Mutating an antibody Fv against a BrnT family toxin

The target was a bacterial BrnT family toxin: MAQLAFLDKNRVILEDLEHSDDEKRYYCLGKIAEGVLTVRFTYRKKQIRIIGAGYWRKGKQIYERENKVH

The starting antibody Fv, with each chain numbered sequentially, was: VH: QVQLVQSGAEVKKPGSSVKVSCKASGGTFSYYGAGWVRQAPGQGLEWVGSVFPVFDNVNYARKFQGRVTITADKSSNIAYMELTSLRFEDTAVYYCARIEIPVSKSPEPSINMTMDVWGQGTTVTVSS VL: QSALTQPPSASGSPGQSVTISCTGTYNDDDDSAPVSWYQQHAGKVPKLMIFEDSKRPSGVPDRFSGSKSGNTASLTVSGLQAEDEADYYCSSADFLHLIFVFGGGTKLTVL

Predicted starting complex, target first:
């Protein structure tokens, strides 16, 4: 369940500058039981809408670097 | 199904602290949150704080920051709320509630947070 | 944290419809958060009646309906019955920041 990534207190939130022309888009990099999940979402008027989610190698690498996980 | 059972009523003096427990039975707090909401006599509901035990993620209302500690014991399915430096205005019924995180099945799924199951409440009276 | 404003009271006769409002006090971003509604009978615990502005949990009668327009959410109770006499609270949450807010509550009286 992609929403669980947001509950990780060590989550990493990044703005998706490539796709933020009309509506700001973000990535949430969060660790769940199965691994580090990358969740693409919009956040507007305090509402999260999930665009997609996956176990992406670059997302995992960023998460581990930001949290100093080896 | 899931029931939340809270610890019994407490009478406390000003300046002391209180710790209220909330045990989930017939279910678990796993992948749910535990929220704490209080209600002073004749007044409305006021959010105190929440914990998501699997993630050890704790959040407090600004009003209570520094005086409240919310914890959970995943193995026993018990959540706790401790409030320190008690004042007369802390007299209230303290509810625990299970926080569900439903995801809408619309074309663009959205996330919400709701308190779907409530405990019976714990009356805390602060008096001298 | 955001504030939600409700009228302190509302009333109606059996069979009528009553609408309770819930208005945010901040700009559009705060006022567009999804709204939930809780019912609390005197001496009882709150019960979730509406979530995501207009959705009903299983077991809630369809005479309870919710809507939102701009910064104002509304709970409408149609076909008013004596057992609907209770306090009603709106609530909003910010899932990104894990924050809840409750409105001040509305006492609904069935005349």
């Amino acid at each position: 369940m992609a929403q669980l990534a947001f509950l990780d207190k060590n989550r990493v939130i990044l703005e998706d500058l490539e796709h933020s022309d009309d509506e700001k888009r973000y990535y949430c990099l969060g660790k769940i039981a199965e691994g580090v999940l990358t969740v693409r979402f919009t956040y507007r008027k305090k509402q999260i809408r999930i665009i997609g989610a996956g176990y992406w190698r670059k997302g995992k690498q960023i998460y581990e670097r930001e949290n100093k996980v080896h | 199904q899931v029931q939340l059972v809270q610890s019994g009523a407490e009478v406390k003096k000003p300046g002391s602290s209180v710790k209220v427990s909330c045990k989930a039975s017939g279910g678990t707090f796993s992948y749910y949150g535990a929220g704490w909401v209080r209600q002073a006599p004749g007044q409305g509901l006021e959010w105190v704080g929440s914990v998501f035990p699997v993630f050890d993620n704790v959040n407090y209302a600004r009003k209570f920051q520094g005086r409240v500690t919310i914890t959970a014991d995943k193995s026993s399915n018990i959540a706790y709320m401790e409030l320190t430096s008690l004042r007369f205005e802390d007299t209230a019924v303290y509810y625990c509630a299970r926080i569900e995180i439903p995801v809408s099945k619309s074309p663009e799924p959205s996330i919400n947070m709701t308190m779907d199951v409530w405990g019976q409440g714990t009356t805390v009276t602060v008096s001298s | 944290q955001s504030a939600l404003t409700q009228p302190p009271s509302a009333s109606g006769s059996p069979g009528q419809s009553v609408t309770i409002s819930c208005t945010g006090t901040y700009n559009d971003d705060d006022d567009s958060a999804p709204v939930s509604w809780y019912q609390q009978h005197a001496g009882k615990v709150p019960k979730l009646m509406i979530f995501e502005d207009s959705k009903r949990p299983s077991g809630v009668p369809d005479r309870f309906s919710g809507s939102k327009s701009g910064n104002t959410a509304s709970l409408t109770v149609s076909g008013l019955q004596a057992e609907d006499e209770a306090d009603y609270y709106c609530s909003s949450a910010d899932f990104l920041h894990l924050i809840f807010v409750f409105g001040g509550g509305t006492k609904l009286t069935v005349l």

All structures and binding effects described here are model predictions, and experiments might show otherwise.

The first mutant combined heavy-chain Tyr31→Arg + light-chain Asp30→Glu, and the modelled interaction stayed about as strong as before. Tyr31 had rested against target Leu4, whereas the arginine found no lasting partner, although heavy-chain Tyr32 now met that leucine. The glutamate, one carbon longer than aspartate, reached target Lys45, while contacts with target Gln3, Phe6 and Gln47 were lost elsewhere. Gains and losses may have cancelled, and the starting design remained the incumbent, the best design so far.

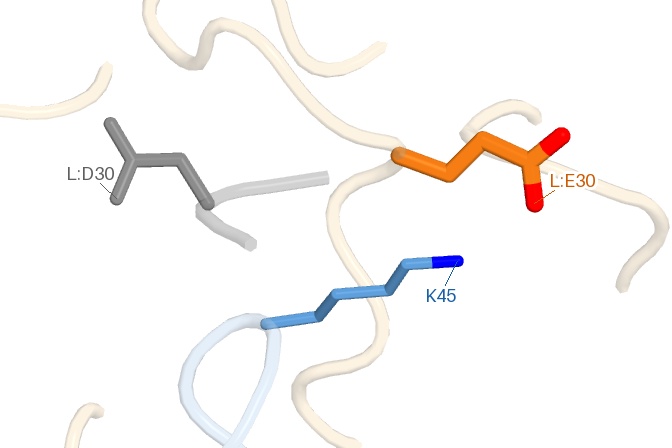
Light-chain Asp30→Glu beside target Lys45, with the old binder laid onto the new pose, the old side chain gray, the new one orange and the target residue blue. Each close-up shows one of several predicted models, with close polar atoms joined by dashes; the discussion ignores those that don't recur across predictions.

Light-chain Pro34→Asn + Asp94→Ser made the modelled interaction far weaker. Pro34 had lain against target Gln47, while Asp94 had hydrogen-bonded to target Tyr43 and touched target Lys46. A shorter, uncharged serine might serve those partners poorly, but the mutant could not be placed reliably on the target, and neither mutation could be blamed alone.

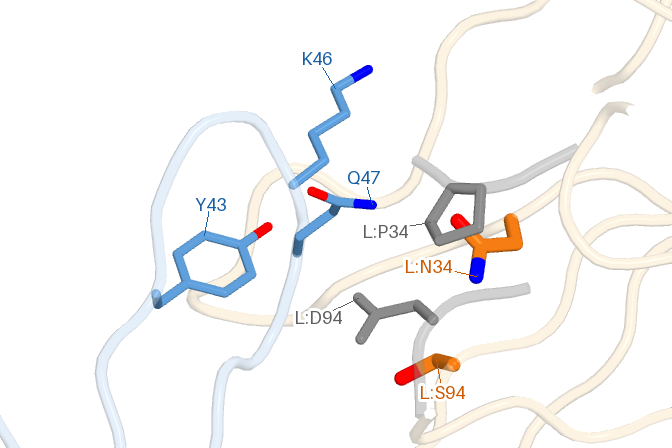
Light-chain Pro34→Asn + Asp94→Ser with target Tyr43, Lys46 and Gln47.

With light-chain Asp28→Ser + Pro34→Ile, the modelled interaction was essentially unchanged, and the incumbent stayed. Asp28 had only grazed target Lys45, so the serine gave up little, and isoleucine took over the proline's contact with target Gln47. Proline was evidently dispensable at position 34.

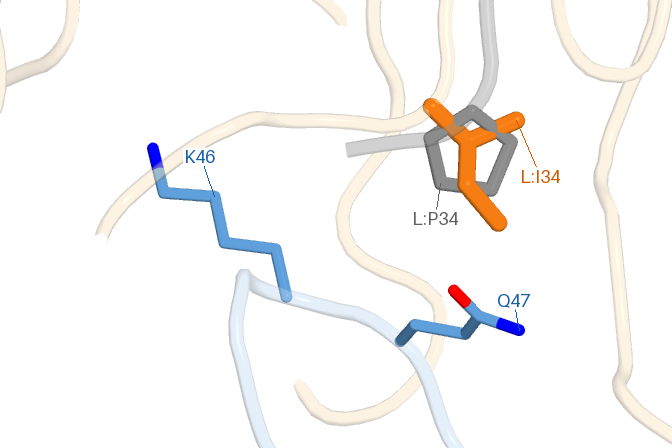
Light-chain Pro34→Ile with target Lys46 and Gln47.

Heavy-chain Phe55→Leu + light-chain Asp28→Trp weakened the modelled interaction. Phe55, in CDR-H2, had covered Leu4 and Leu7 on a target helix. Leucine might cover that hydrophobic pair less fully, or tryptophan might be awkward near target Lys45, but there was no dependable structure to decide the matter.

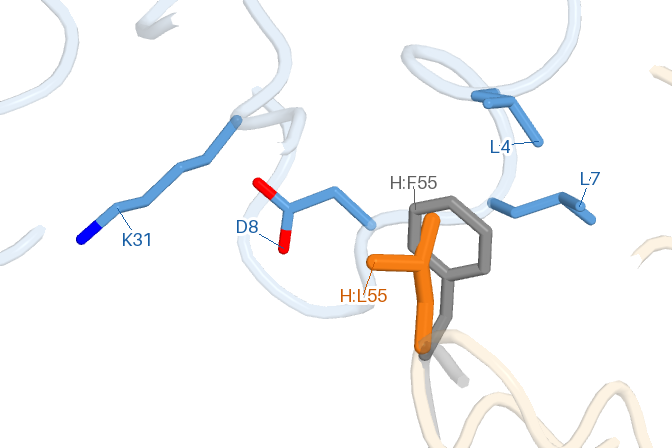
Heavy-chain Phe55→Leu with target Leu4, Leu7, Asp8 and Lys31.

The next mutant carried heavy-chain Phe52→Trp + Ser110→Ile, and the modelled interaction grew stronger. Tryptophan kept the phenylalanine's contact with target Leu7, offering it a broader ring. Ser110 had touched only target Gln47, whereas isoleucine also reached Arg49 on the same strand. Such long polar side chains have hydrocarbon stems, which plausibly suit a branched hydrophobic neighbor. Target Gln47 also gained a hydrogen bond to the backbone of light-chain Ser32 while losing its packing with light-chain Pro34. Both mutations passed into the new incumbent.

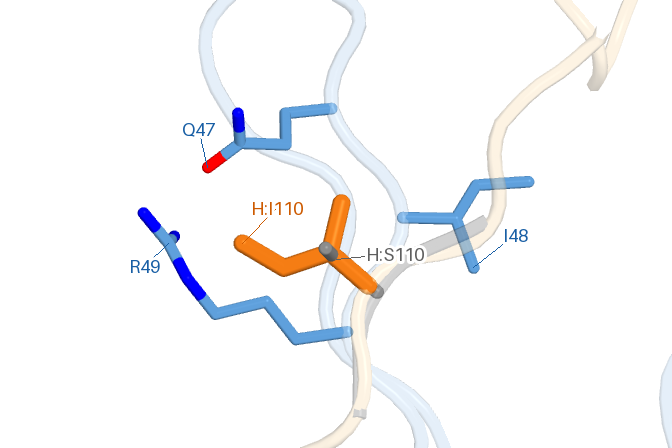
Heavy-chain Ser110→Ile with target Gln47, Ile48 and Arg49.

Heavy-chain Trp52→Phe + Ile101→Pro left the modelled interaction much weaker, with no reliable bound arrangement. Ile101 had touched target Gln3 and Leu7, and its backbone had hydrogen-bonded to that glutamine. Proline lacks an amide hydrogen and restricts the backbone, so it may have distorted CDR-H3. It was the likelier cause because Phe52 had served in the starting design, although the reversion could have contributed.

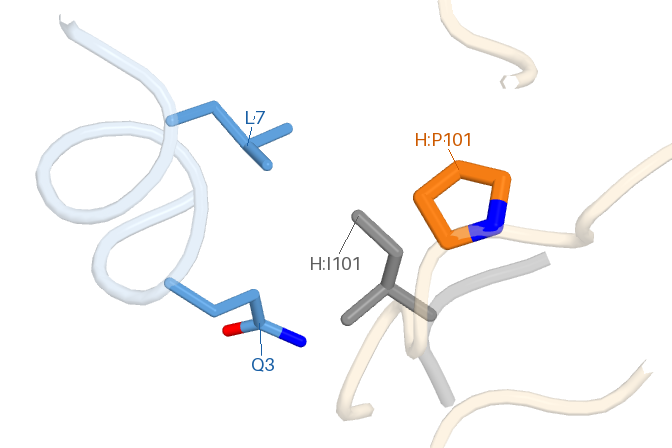
Heavy-chain Ile101→Pro with target Gln3 and Leu7.

Light-chain Asp30→Ser + Leu96→Phe strengthened the modelled interaction. Position 30 made no persistent contact in either form. Leu96, in CDR-L3, had sat among target Phe6, Tyr43 and Ile48, with a hydrogen bond from its backbone to target Arg11. Phenylalanine preserved all of this and added packing against target Arg11, Ile13 and Phe41. The ring appeared to fill a largely hydrophobic pocket between helix and strands more completely. This mutant became the incumbent, bringing both mutations with it.

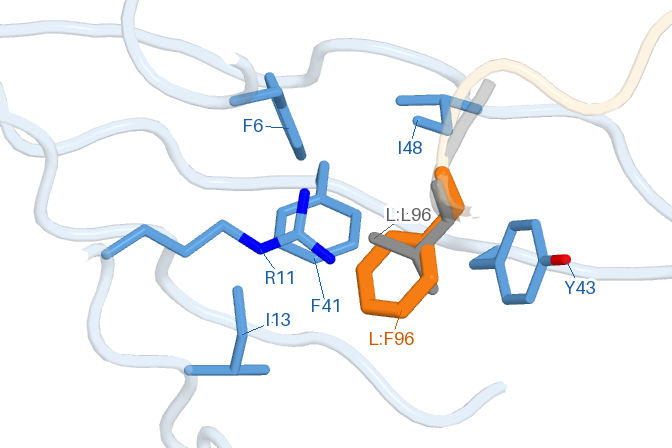
Light-chain Leu96→Phe with target Phe6, Arg11, Ile13, Phe41, Tyr43 and Ile48.

After light-chain Ser32→Thr + Asp94→Pro, the modelled interaction weakened sharply. Ser32 had hydrogen-bonded to the backbone of target Lys45 and, through its own backbone, to target Gln47. Threonine retains a hydroxyl, but proline could not reproduce the hydrogen bond from Asp94 to target Tyr43. Suspicion therefore fell on position 94, though the complex was too uncertain to inspect.

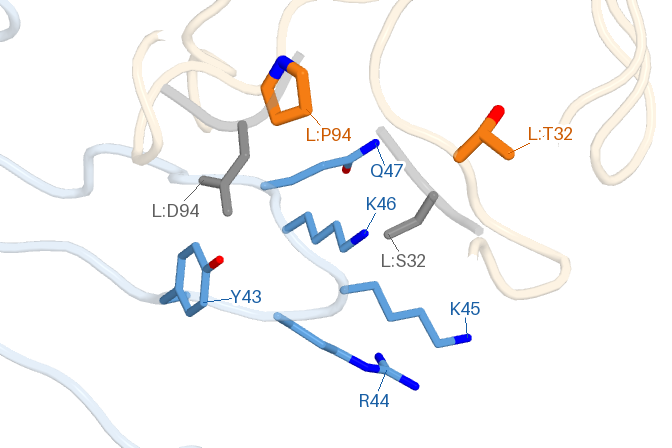
Light-chain Ser32→Thr + Asp94→Pro with the target segment from Tyr43 to Gln47.

Heavy-chain Phe55→Asp + light-chain Phe95→Asn produced a far weaker modelled interaction. Phe55 had covered target Leu4 and Leu7, and Phe95 had contacted target Gln3, Phe6, Leu7 and Ile48. No convincing complex emerged, probably because small polar groups are costly to remove from water and poor substitutes for rings on a hydrophobic surface.

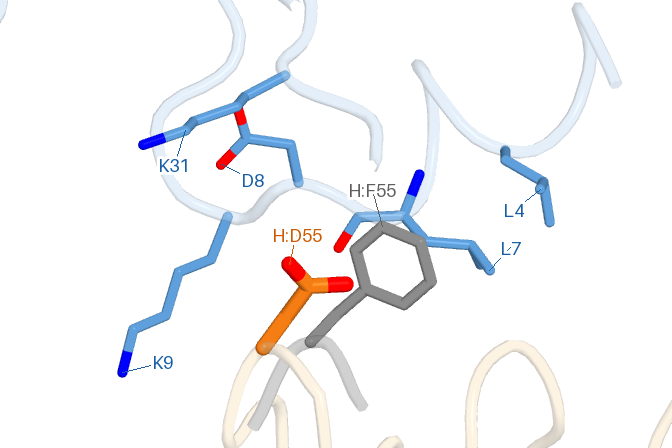
Heavy-chain Phe55→Asp with target Leu4, Leu7, Asp8, Lys9 and Lys31.

In the mutant bearing heavy-chain Phe55→Leu + Val103→Tyr, the modelled interaction was much weaker. Leu55 still reached target Leu7 but missed Leu4, and Tyr103 failed to keep the valine's contact with target Gln3. The backbone of heavy-chain Asp56 also lost its hydrogen bond to target Lys9, and heavy-chain Ile111 parted from target Phe6. Both mutations thus reduced contact with the helix, and either could have mattered.

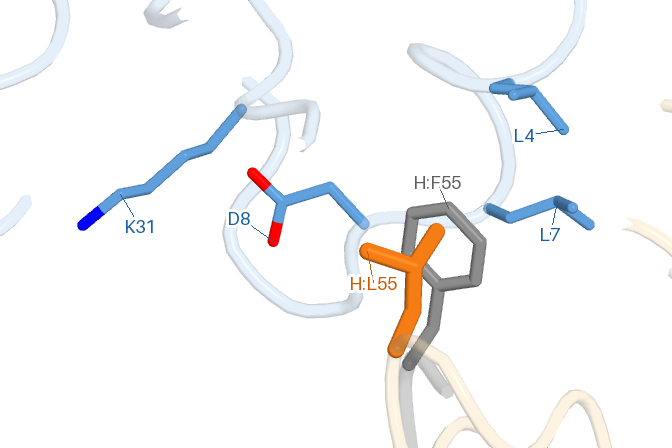
Heavy-chain Phe55→Leu beside target Leu4, Leu7, Asp8 and Lys31.

Light-chain Ser30→Glu + Ser32→Thr made no appreciable difference to the modelled interaction, so the incumbent was retained. Both new side chains lay against target Lys45, and Thr32 kept the serine's hydrogen bonds while adding one between its backbone and that lysine's. Light-chain Asp31 formed a salt bridge with target Lys46, but heavy-chain Glu108 lost its packing against target Arg49. Extra contacts with these flexible loop lysines may have been worth little. The tolerance of Thr32 also pointed to Pro94 as the trouble in the earlier pairing.

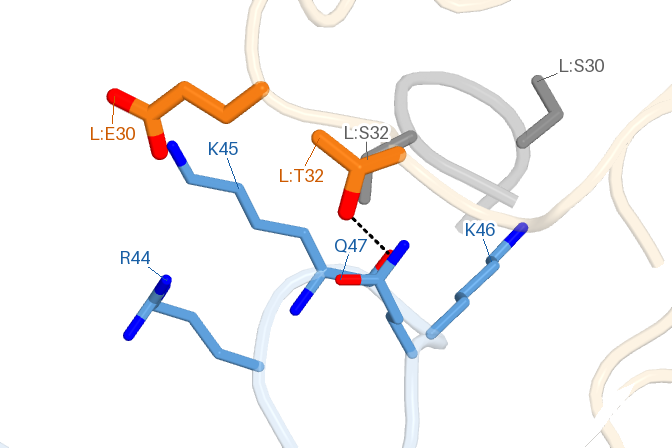
Light-chain Ser30→Glu + Ser32→Thr with target Arg44, Lys45, Lys46 and Gln47.

Heavy-chain Pro102→Thr + light-chain Pro34→Asp gave a stronger modelled interaction. Pro34 had by now only brushed target Gln47, whereas aspartate hydrogen-bonded to it, a natural pairing of carboxylate and amide. Light-chain Tyr26 also came against target Lys46. Position 102 had no stable contact before or after, but removing its proline may have let CDR-H3 shift: heavy-chain Ile101 lost its hydrogen bond to target Gln3, heavy-chain Val103 left the same residue, and heavy-chain Ile111 left target Phe6. The new hydrogen bond was therefore a plausible but unproven explanation. Both mutations were carried forward.

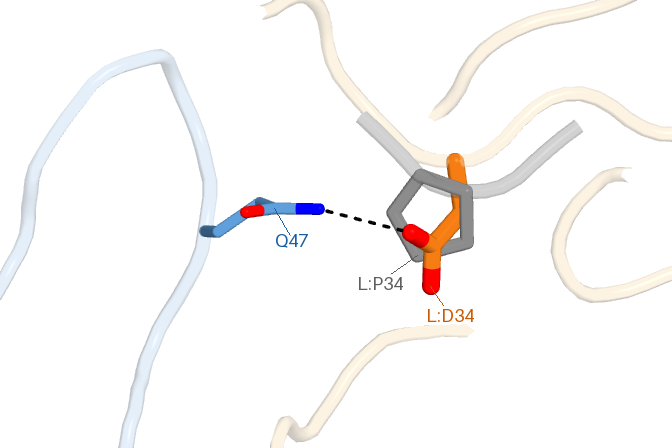
Light-chain Pro34→Asp with target Gln47.

With heavy-chain Ile110→Tyr + light-chain Phe95→Tyr, the modelled interaction became weaker. Tyr110 still touched target Gln47 and Arg49, and Tyr95 kept target Phe6, Leu7 and Ile48 while adding a hydrogen bond to the backbone of target Gln3. Heavy-chain Val103 and Ile111 even regained their lost helix contacts. The contacts did not explain this result, although burying a hydroxyl can cost more than its hydrogen bond repays.

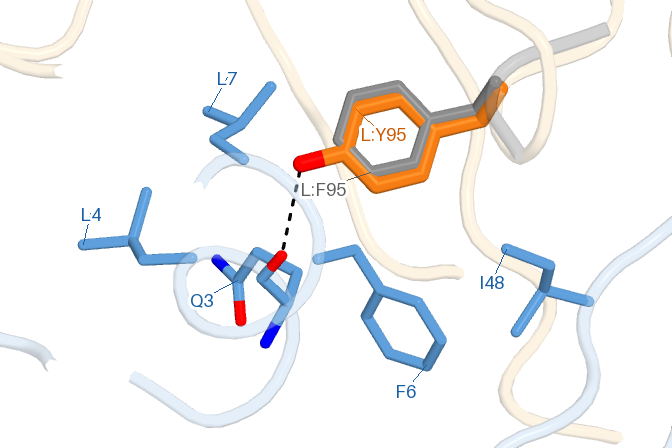
Light-chain Phe95→Tyr with target Gln3, Leu4, Phe6, Leu7 and Ile48.

Heavy-chain Ile110→Ser + light-chain Phe96→Leu restored two starting residues and weakened the modelled interaction. Serine no longer reached target Arg49, and leucine gave up packing against target Arg11 and Ile13. Target Gln47 traded its hydrogen bond with light-chain Asp34 for bonds with heavy-chain Ile111 and Asn112. The result supported the larger side chains as a pair, without showing which mattered more.

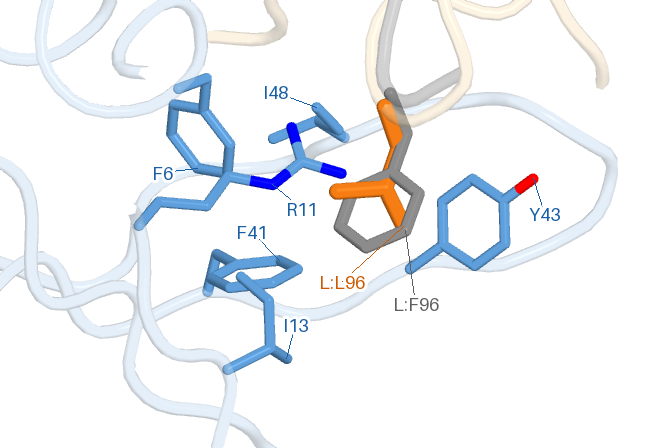
Light-chain Phe96→Leu with target Phe6, Arg11, Ile13, Phe41, Tyr43 and Ile48.

Heavy-chain Ile111→Pro + light-chain Phe95→Ser greatly weakened the modelled interaction and left the binding geometry unresolved. Ile111 had packed against target Gln3, Ile48 and Ile50, and had formed a backbone-to-backbone hydrogen bond with that Ile48. Proline would be expected to disturb this strand-like pairing, while serine could hardly replace the ring that had met target Phe6, Leu7 and Ile48.

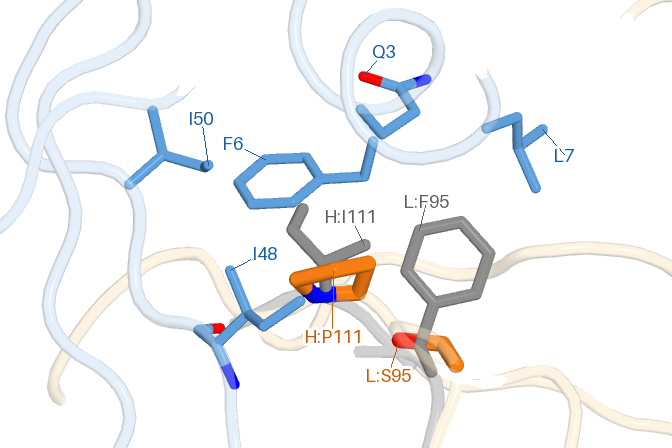
Heavy-chain Ile111→Pro + light-chain Phe95→Ser, laid onto the earlier design's pose, with target Gln3, Phe6, Leu7, Ile48 and Ile50.

For heavy-chain Ile101→Leu + light-chain Phe95→Leu, the modelled interaction was far weaker. Leu101 kept target Gln3 and added target Leu7, but Leu95 lost target Phe6 and Leu7, retaining only Ile48. Nearby, light-chain Phe96 stopped packing against target Phe6, as did light-chain Asp94 against target Tyr43. The losses clustered in CDR-L3, suggesting that position 95 needed the ring's size and shape as well as its hydrophobicity.

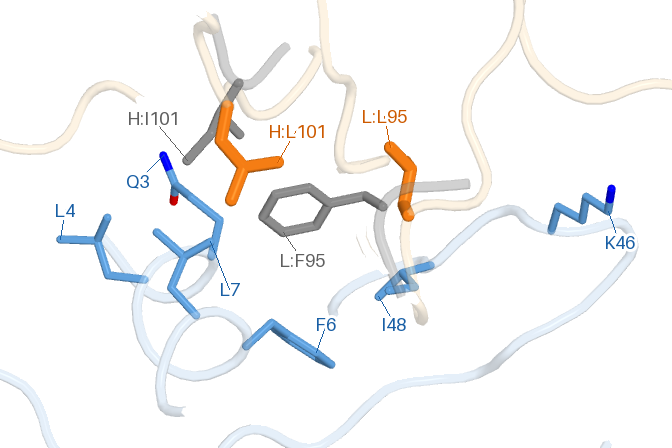
Heavy-chain Ile101→Leu + light-chain Phe95→Leu with target Gln3, Phe6, Leu7 and Ile48.

The best design overall carried heavy-chain Phe52→Trp + Pro102→Thr + Ser110→Ile and light-chain Asp30→Ser + Pro34→Asp + Leu96→Phe. Its modelled interaction was far stronger than that of the starting design, and its interface was predicted with confidence.

Its sequence was: VH: QVQLVQSGAEVKKPGSSVKVSCKASGGTFSYYGAGWVRQAPGQGLEWVGSVWPVFDNVNYARKFQGRVTITADKSSNIAYMELTSLRFEDTAVYYCARIEITVSKSPEPIINMTMDVWGQGTTVTVSS VL: QSALTQPPSASGSPGQSVTISCTGTYNDDSDSADVSWYQQHAGKVPKLMIFEDSKRPSGVPDRFSGSKSGNTASLTVSGLQAEDEADYYCSSADFFHLIFVFGGGTKLTVL

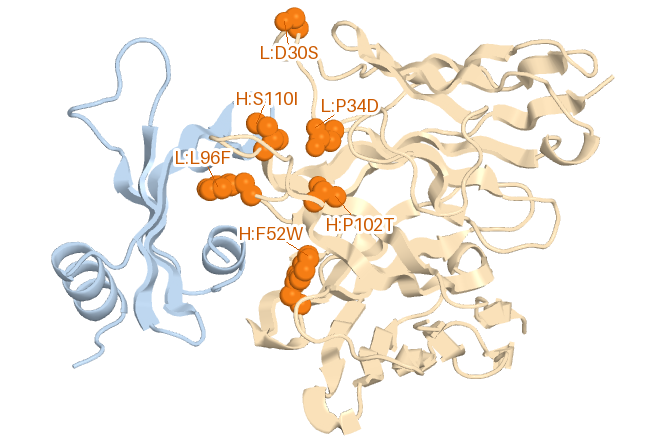
The whole final complex, with the target pale blue, the binder pale orange and the side chains that differ from the start as orange spheres.

Taken together, the predictions favored aromatic coverage of the target's helix and the strands beside it. Heavy-chain Trp52 and Phe55 met target Leu7, with Phe55 also spanning target Leu4. Light-chain Phe95 bridged target Phe6, Leu7 and Ile48, and light-chain Phe96 extended to target Ile13 and Phe41. Along the target strand, they favored backbone pairing of heavy-chain Pro109 and Ile111 with target Ile50 and Ile48, and a branched hydrophobic residue at heavy-chain position 110. The preferred polar partners were light-chain Asp94 for target Tyr43 and light-chain Asp34 for target Gln47.

The predictions disfavored smaller or more polar replacements for heavy-chain Phe55 and light-chain Phe95, loss of light-chain Asp94, and proline at heavy-chain positions 101 and 111. Extra contacts with target Lys45 brought no evident benefit. Because every mutant carried two mutations, these preferences remained inferences, best supported where different pairings agreed, as at heavy-chain position 55 and light-chain positions 94 and 95.